Substitutions in a nanobody designed against a DUF2188 protein from Mesotoga

The target is a DUF2188 domain-containing protein from an unclassified Mesotoga, and the sequence used here may be just one domain of it.

Target sequence: MDHHEELRKIPSISEEIIENIYHVRPHEGSWIVDHESEERIIHRFDEKDDTITAASELAGSSPEGKLVIHDSKGNVDRDETVRIR

The binder is a nanobody of 120 residues, starting from this sequence: DVQLVESGGGLVQAGGSLGLSCAASGTISSNNIMGWYRQAPGKQREMVATSSSGGRTSYADSAKGRFTISRDNAKNTVYLQMNSLKPEDTAVYYCNYLDFSPSGTIDIYWGQGTQVTVSS

Modelled complex:
């Protein structure tokens, strides 16, 4: 008998939290921008810096926008508040 | 605050060359990314080339082999040399500056834009 795997509720589906957070992460030899909960790739670039810039523009367009930047191994490197000046 | 001053746009014949510059002044961080973006009428703004304060550069596929980004860190100025220009390069070119604060904030600045028109 397999060990019981608890049915996990999907983490909060709060629209405020989802709409404010973007990620920059490695993906198949490139870098991508995706939204915290949407699981679709919004942008893809060969270079991390370009990906950060695109993601920052997206995050900065939202009130209190956030950007989670991952390292090349996929771990969170830093978490930034983004503002367009 | 940071101010960006762009220059160098204009009208050029296809196959020609044009150089853009963008000087950043004010409170400049040691950790920043400067770049060039462009927007043609009815299209979304797209990356052309970027240069980090640490020396990394990158180019959009449409720019590779024709455009060269360079920077002078002492002057906080970025340059875009555009060669072999084509009519599809016609756009407003914007300077972009990302400031990475030690306090965990990214501040994004955009220039006013400079028009580049490539006639066939």
């Amino acid at each position: 008998m397999d060990h019981h795997e608890e049915l996990r509720k999907i983490p909060s589906i709060s629209e405020e939290i989802i709409e404010n957070i973007y990620h920059v992460r490695p993906h198949e030899g490139s870098w991508i921008v995706d939204h915290e909960s949407e699981e679709r790739i919004i942008h893809r670039f060969d270079e991390k810096d370009d990906t950060i810039t695109a993601a920052s523009e997206l995050a900065g367009s939202s009130p209190e926008g956030k950007l989670v930047i991952h390292d090349s191994k996929g771990n969170v490197d830093r978490d930034e508040t983004v503002r367009i000046r | 605050d940071v101010q960006l001053v762009e220059s160098g746009g204009g009208l050029v014949q296809a196959g020609g060359s044009l150089g853009l510059s963008c000087a950043a002044s004010g409170t400049i961080s040691s950790n920043n990314i400067m770049g060039w973006y462009r927007q043609a009428p009815g299209k979304q703004r797209e990356m052309v080339a970027t240069s980090s304060s640490g020396g990394r550069t990158s180019y959009a596929d449409s720019a590779k082999g024709r455009f060269t980004i360079s920077r002078d860190n002492a002057k906080n100025t970025v340059y875009l040399q555009m060669n072999s220009l084509k009519p599809e390069d016609t756009a407003v070119y914007y300077c972009n500056y990302l400031d990475f604060s030690p306090s965990g904030t990214i501040d994004i600045y955009w220039g006013q834009g400079t028009q580049v028109t490539v006639s066939s």

Both chains are numbered sequentially, so no antibody numbering scheme applies. The target's site has two main parts: a helical face running from D49 to E57, and a strand near the C-terminus that includes E80 to I84 and leads into R85. In the starting design, the binder's CDR3 runs alongside this strand. Its G104, I106 and I108 form backbone hydrogen bonds with the target's T81, R83 and R85, while its D107 forms salt bridges with those arginines. On the helix, the binder's T50 and S58 hydrogen-bond to the target's D50, its L98 rests on T53, its F100 lies against I52, and its framework R45 pairs with E57.

All the structures and binding effects described here come from computation rather than measurement. Each candidate is made from the best design so far and compared with it, and every substitution is in the binder.

The first candidate carries I106Y, in CDR3, and is a far poorer predicted binder. The original isoleucine touches the target's E80 and V82, while its backbone bonds to T81 and R83, placing it in the middle of the strand pairing. With tyrosine, the complex has no reliable predicted arrangement, so there are no new contacts to inspect. One possible reading is that the larger ring cannot settle among its present neighbours without disturbing that pairing. The starting design is retained.

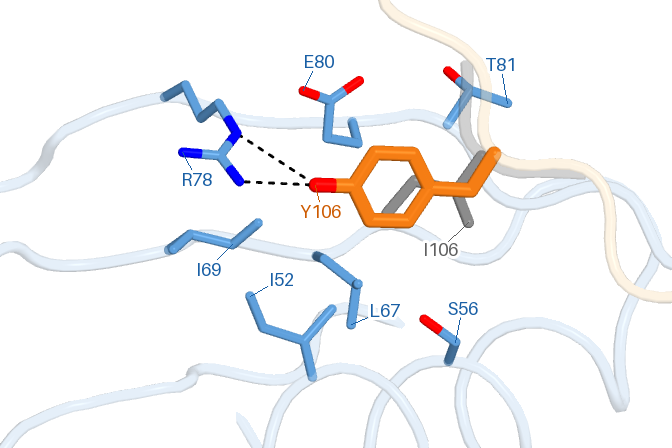
I106Y, with the old side chain in gray, the new one in orange, and target residues including I52, L67, E80 and T81 in blue. Here and below, any dashes link polar atoms that lie close in one sampled model; the description keeps to bonds found in a majority of the models.

Y109F, at the end of CDR3, leaves the modelled interaction about as strong as before. Both rings lie against the target's R85, although elsewhere the binder's Y37 loses touch with the target's T53. Since the substitution removes only a hydroxyl, the ring appears to supply what this contact needs. Y109F is not carried forward.

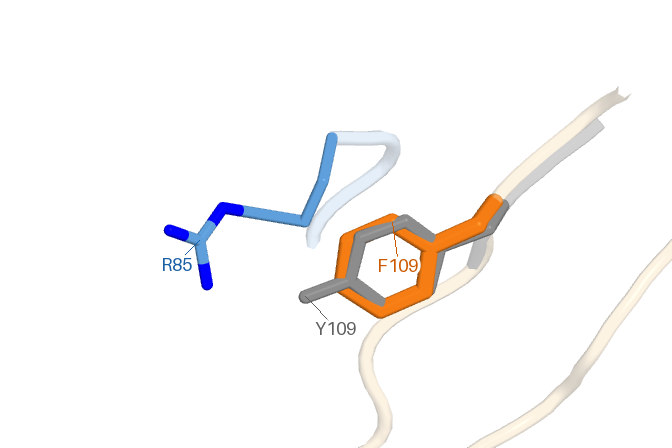
Y109F beside the target's R85.

With I108Y, the modelled interface deteriorates. Isoleucine at this CDR3 position bridges the two parts of the site, touching the target's S56 on the helix and V82 and I84 on the strand. Tyrosine keeps the backbone bonds to R83 and R85 and the contacts with S56 and I84, but gives up V82 and reaches T53 and E57. A broad, rigid ring may fit this junction less comfortably than an aliphatic chain, even though it reaches more of the helix. The isoleucine stays.

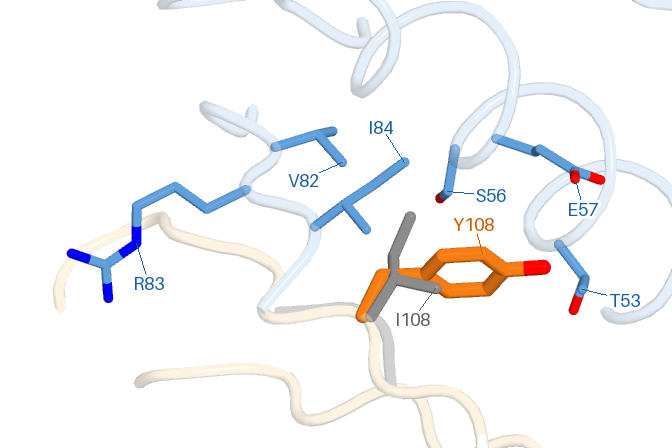
I108Y among the target's T53, S56, E57, V82 and I84.

The next candidate, I106K, is expected to hurt binding severely. Isoleucine's contacts with the target's E80 and V82 give way to a complex that cannot be placed with confidence. Lysine might seem a natural partner for E80, but the position also faces nonpolar surface, where partly burying a charge would probably be costly. The starting design is still the best so far.

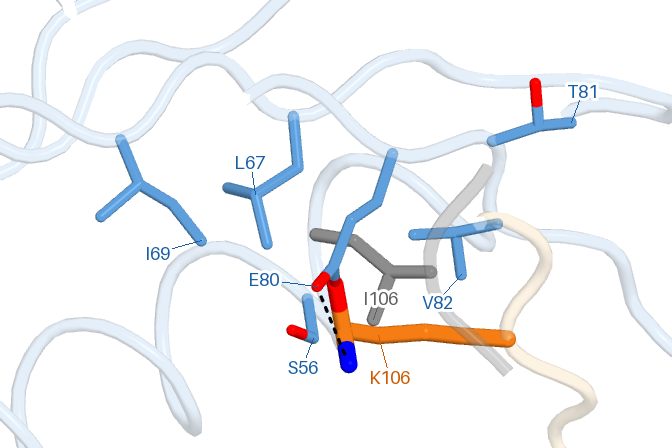
I106K near the target's L67, I69, E80 and V82.

L98S shortens a CDR3 side chain facing the helix, and the modelled interaction gets stronger. Where leucine leans on the target's T53, serine forms a hydrogen bond with it. Contacts shift elsewhere too: the binder's T50, R56 and F100 gain close contact with the target's D50, E47 and D49, respectively. Meanwhile the binder's Y37 leaves T53, its R45 loses the salt bridge to E57, and its I106 leaves V82. In this setting the smaller residue seems to let the binder settle differently on the helix, so the gain need not come from the new hydrogen bond alone. L98S is carried forward.

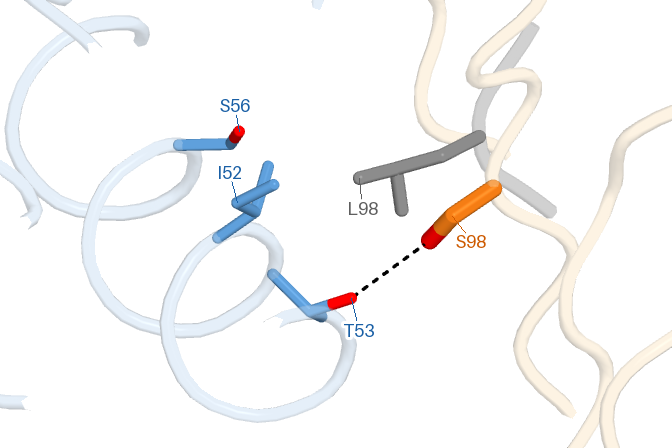
L98S beside the target's I52, T53 and S56.

I106Y is now tried alongside S98, and the result is a much poorer predicted binder. Before the substitution, I106 touches the target's E80 and holds the backbone bonds to T81 and R83. Afterwards no dependable binding mode emerges. A smaller residue at binder position 98 is evidently not enough to accommodate the ring, and the L98S design remains the best so far.

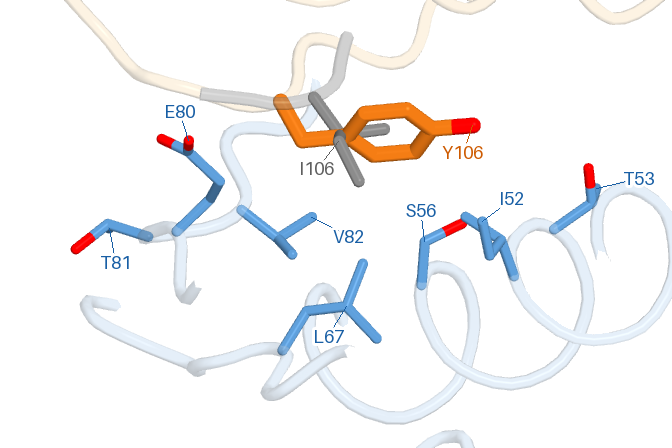
I106Y with the target's I52, S56, L67, E80 and V82.

The following candidate introduces I108M, and the modelled interface improves. At this stage isoleucine touches the target's S56 and I84. Methionine keeps these contacts and the backbone bonds to R83 and R85, and extends to T53 and E57. The binder's R45 regains its salt bridge with E57, though its W110 loses contact with that residue and its S98 no longer hydrogen-bonds to T53. Tyrosine at 108 reaches the same target residues with the opposite outcome, albeit in a design with L98, so contacts alone do not explain the difference. Methionine's slender, flexible chain may simply follow the junction better. I108M joins L98S in the best design so far.

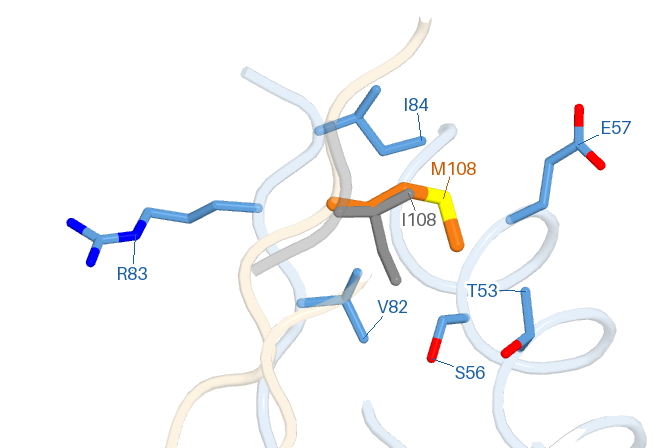
I108M among the target's T53, S56, E57 and I84.

Adding I106Y to the design with S98 and M108 makes the modelled interaction far weaker. The isoleucine being replaced still meets the target's E80 and pairs through its backbone with T81 and R83, whereas the tyrosine variant cannot be positioned reliably. Methionine at 108 therefore does not by itself make the ring acceptable, and the substitution is dropped.

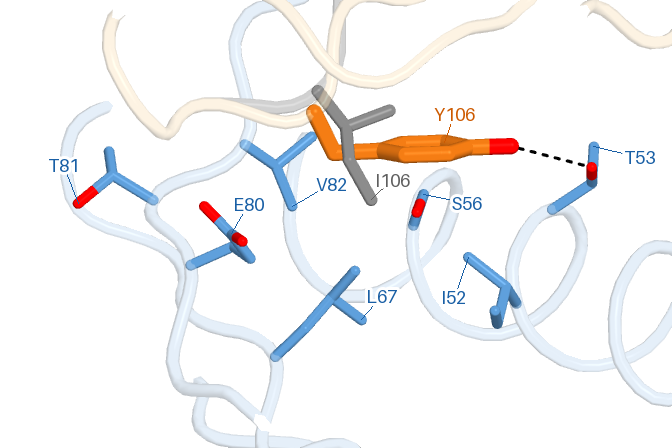
I106Y with the target's I52, T53, L67, E80 and T81.

T105I, in the strand-paired part of CDR3, is expected to hurt. Threonine hydrogen-bonds to the target's T81, touches R83 and makes a backbone-mediated hydrogen bond with E80. Isoleucine preserves the R83 and E80 contacts, but has no hydroxyl to offer T81. The binder's neighbouring G104 also loses a hydrogen bond to T81, and the return of its W110 to the target's E57 does not compensate. Both side chains are branched at the beta carbon, which points to the hydroxyl as the useful feature. T105 is kept.

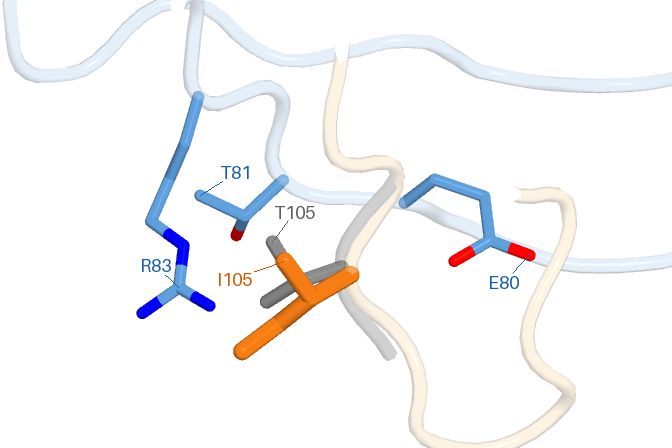
T105I beside the target's E80, T81 and R83.

Introducing S98D gives a poorer predicted binder. Serine by now only grazes the target's T53. With aspartate the binder adopts a different pose, in which D98 forms a salt bridge with the target's R40 but also lies close to the like-charged E38. The original helical face is rich in acidic residues and plausibly disfavours another negative charge. The new salt bridge thus belongs to a different, less favourable arrangement, and S98D is set aside.

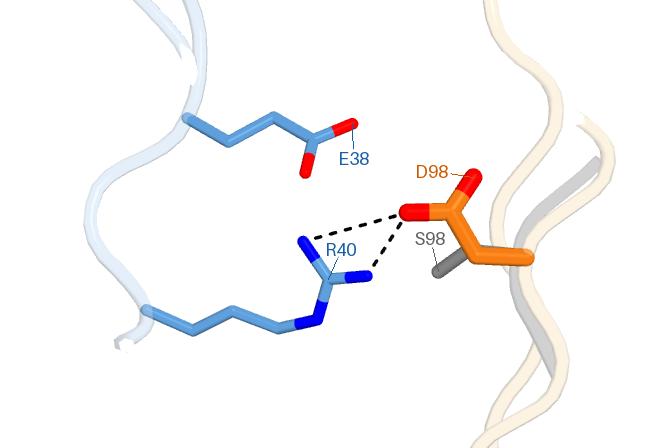
S98D near the target's E38 and R40, with the old binder laid onto the new pose.

In CDR2, S58K causes the modelled interface to deteriorate sharply. Serine hydrogen-bonds to the target's D50, while the lysine variant yields no trustworthy complex. The target's E47 and D50 might be expected to welcome a positive charge, but a long side chain probably cannot reproduce a bond made at serine's short reach. The best design so far is unchanged.

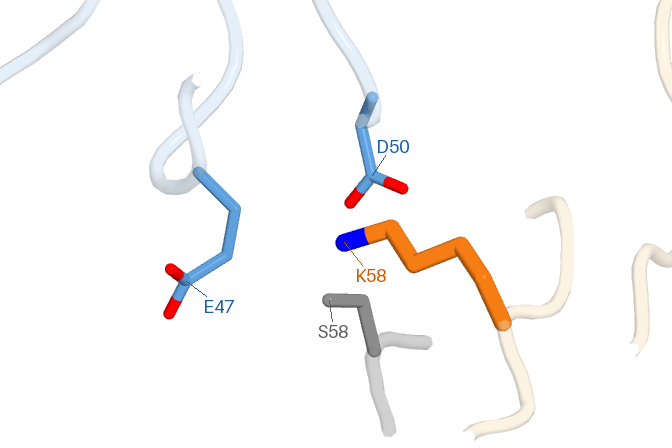
S58K near the target's E47 and D50.

M108P is expected to hurt greatly. Methionine spans the target's T53, S56, E57 and I84, and its backbone bonds to R83 and R85. With proline, the placement of the binder becomes uncertain. Proline has no amide hydrogen to donate and restricts the backbone, so it likely interrupts the strand pairing as well as removing the long side chain. Methionine is retained.

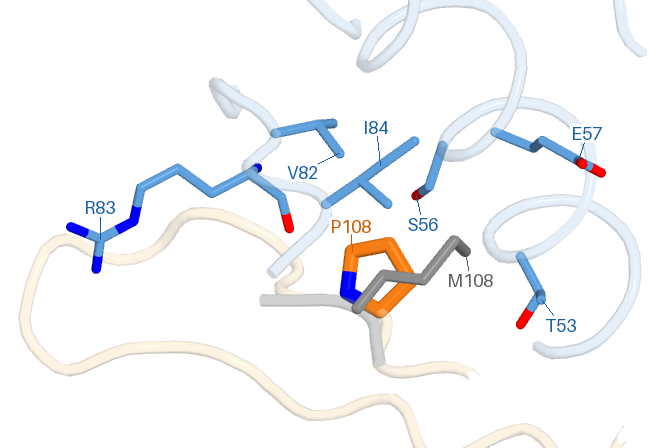
M108P laid onto the earlier design's pose, near the target's S56, R83, I84 and R85.

The pair S58N/Y109H makes for a far weaker modelled interaction. It replaces both the CDR2 serine that bonds to the target's D50 and the CDR3 ring that rests on R85, and no convincing pose remains. Asparagine changes the reach of the hydrogen-bonding group, and histidine offers a smaller, more polar ring. Either could be responsible, since neither is tested alone, and neither is kept.

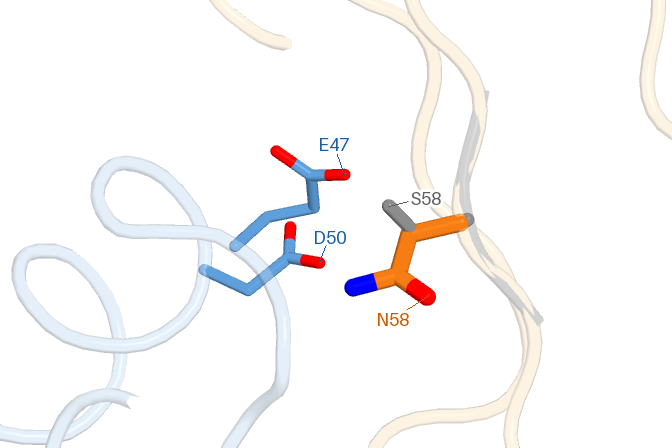
S58N laid onto the earlier design's pose, near the target's E47 and D50.

With S98L/I106Y, both in CDR3, the modelled interface improves. The restored leucine rests against the target's T53 and S56, where serine only skims T53. Tyrosine keeps isoleucine's contact with E80 and the backbone bonds to T81 and R83. It also reaches the target's nonpolar I52, L67 and I69 and hydrogen-bonds to R78, a combination well suited to an aromatic ring with a polar tip. The binder's W110 returns to the target's E57.

The earlier candidates show how much this depends on context. Y106 fares badly with L98 and I108, with S98 and I108, and with S98 and M108. Only with L98 and M108 together does it give a better predicted binder, suggesting that these side chains jointly position CDR3 so that the ring can fit. S98L is not tested alone in this design, so the gain belongs to the pair, and both substitutions are carried forward.

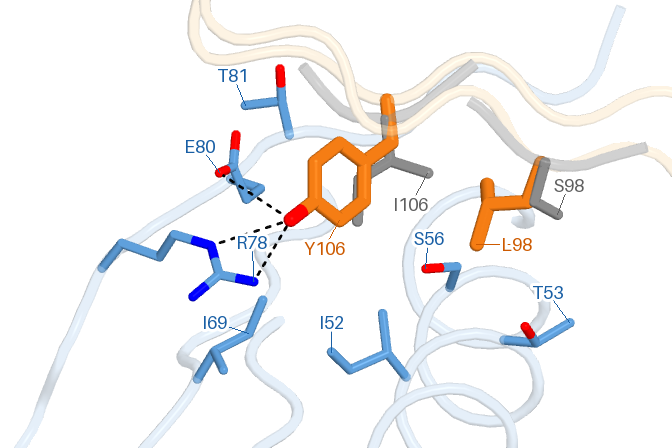
S98L/I106Y among the target's I52, T53, S56, I69, R78 and E80.

S52T, in CDR2, is expected neither to help nor to hurt appreciably. Serine and threonine alike make only glancing contact with the target's D49. The added methyl group seems to find little to engage or obstruct at this edge of the interface, and the serine stays.

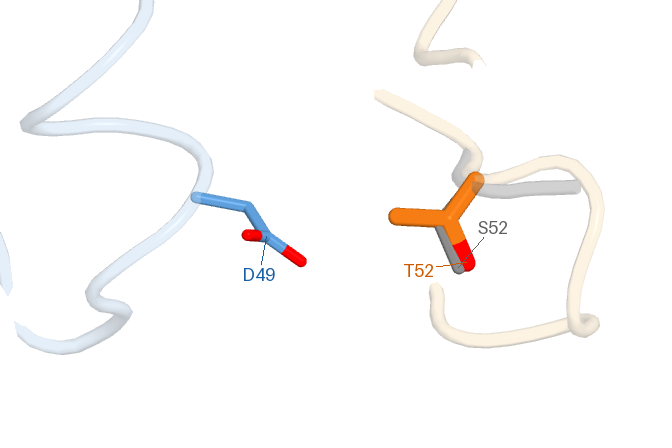
S52T beside the target's D49.

The candidate carrying N96S/Y109Q is a much poorer predicted binder. At the base of CDR3, N96 has only marginal contact with the target's T53, whereas Y109 lies against R85. After the substitutions the complex is no longer confidently defined. Loss of the ring is a plausible cause, given that phenylalanine is tolerated at 109, but N96 could also support the loop's shape. The two effects cannot be separated, and both substitutions are discarded.

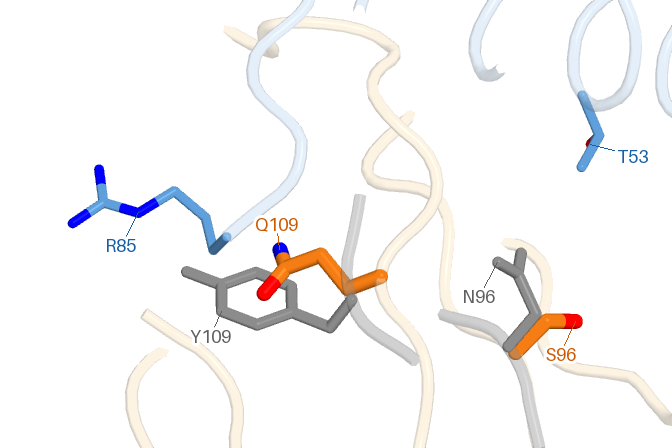
N96S/Y109Q laid onto the earlier design's pose, with the target's T53 and R85.

Under G104S, the modelled interaction gets much weaker. Glycine hydrogen-bonds through its backbone to the target's T81, where CDR3 begins to pair with the strand, and the serine variant has no reliable pose. Glycine can adopt backbone angles and fit spaces that other residues cannot, and either property may matter here. G104 is preserved.

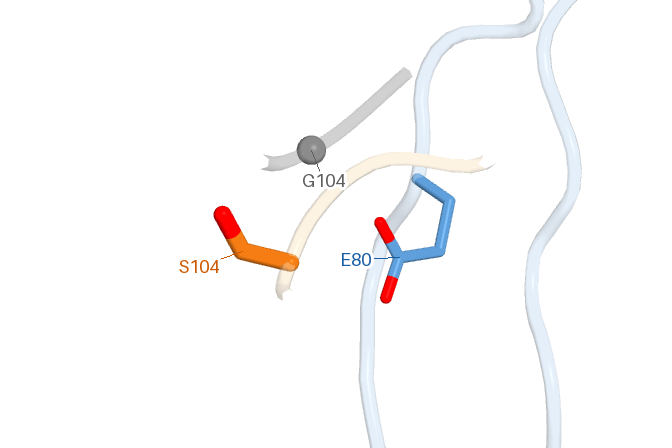
G104S near the target's E80.

For T105L, the modelled interface deteriorates badly. Threonine bonds to the target's T81 and touches R83, but with leucine the binder cannot be placed with any assurance. Like isoleucine, leucine lacks the hydroxyl. It also lacks the beta branching that favours an extended strand, which may explain the larger setback, although the two are tested in different designs. Threonine remains.

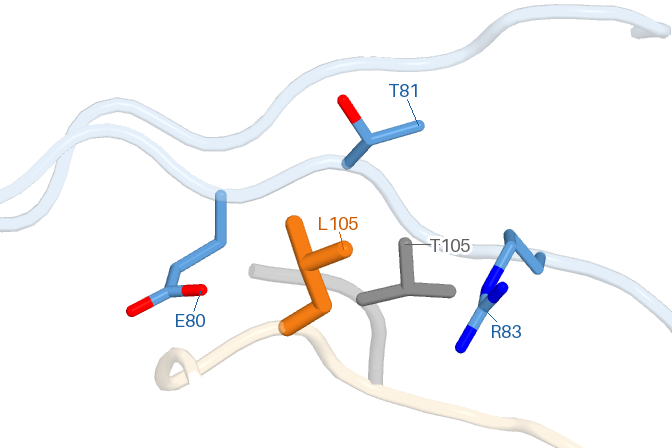
T105L with the target's E80, T81 and R83.

L98E is expected to hurt binding considerably. Leucine covers the target's T53 and S56, and glutamate leaves no credible binding mode. As with aspartate, the likely difficulty is a negative charge facing an acidic helix, at a position where uncharged serine and leucine can each be accommodated. The substitution is not kept.

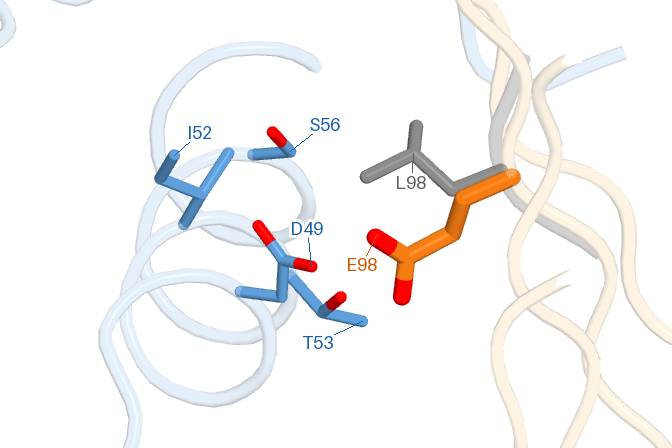
L98E laid onto the earlier design's pose, near the target's D49, I52, T53 and S56.

The best design overall is the one produced by S98L/I106Y. Because position 98 has returned to leucine, it differs from the start only by I106Y/I108M. It is a far better predicted binder than the starting design, and its interface is modelled with confidence.

Final sequence: DVQLVESGGGLVQAGGSLGLSCAASGTISSNNIMGWYRQAPGKQREMVATSSSGGRTSYADSAKGRFTISRDNAKNTVYLQMNSLKPEDTAVYYCNYLDFSPSGTYDMYWGQGTQVTVSS

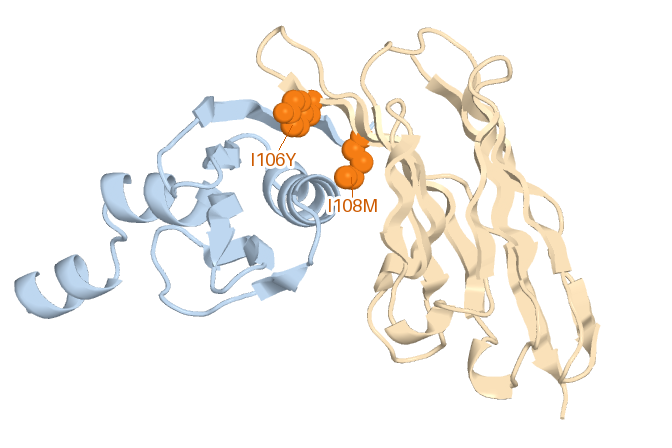
The whole final complex, with the target in pale blue, the binder in pale orange and the side chains that differ from the start as orange spheres.

For this target, the predictions favour a CDR3 that pairs with the strand from T81 to R85 while its side chains reach across to the helix. The binder's G104 and T105 are best preserved, for their hydrogen bonds to the target's T81. Position 108 favours flexible, nonpolar methionine between the target's helix and I84. Position 106 favours tyrosine against the target's I52, L67, I69 and R78, but only in the company of L98 and M108. Position 98 favours an uncharged residue whose best size depends on its neighbours, and position 109 accepts either tyrosine or phenylalanine against the target's R85.

Around this core, the favoured design keeps the binder's T50 and S58 bonded to the target's D50, and pairs the binder's D1, R45, R56 and D107 with the target's R85, E57, D49 and R83, respectively. The predictions argue against acidic residues at binder position 98, lysine at 58 or 106, a side chain at 104, nonpolar replacements at 105, and proline or tyrosine at 108. They also favour judging positions 98, 106 and 108 together, since a side chain that is poorly tolerated among one set of neighbours can belong to the best predicted binder among another.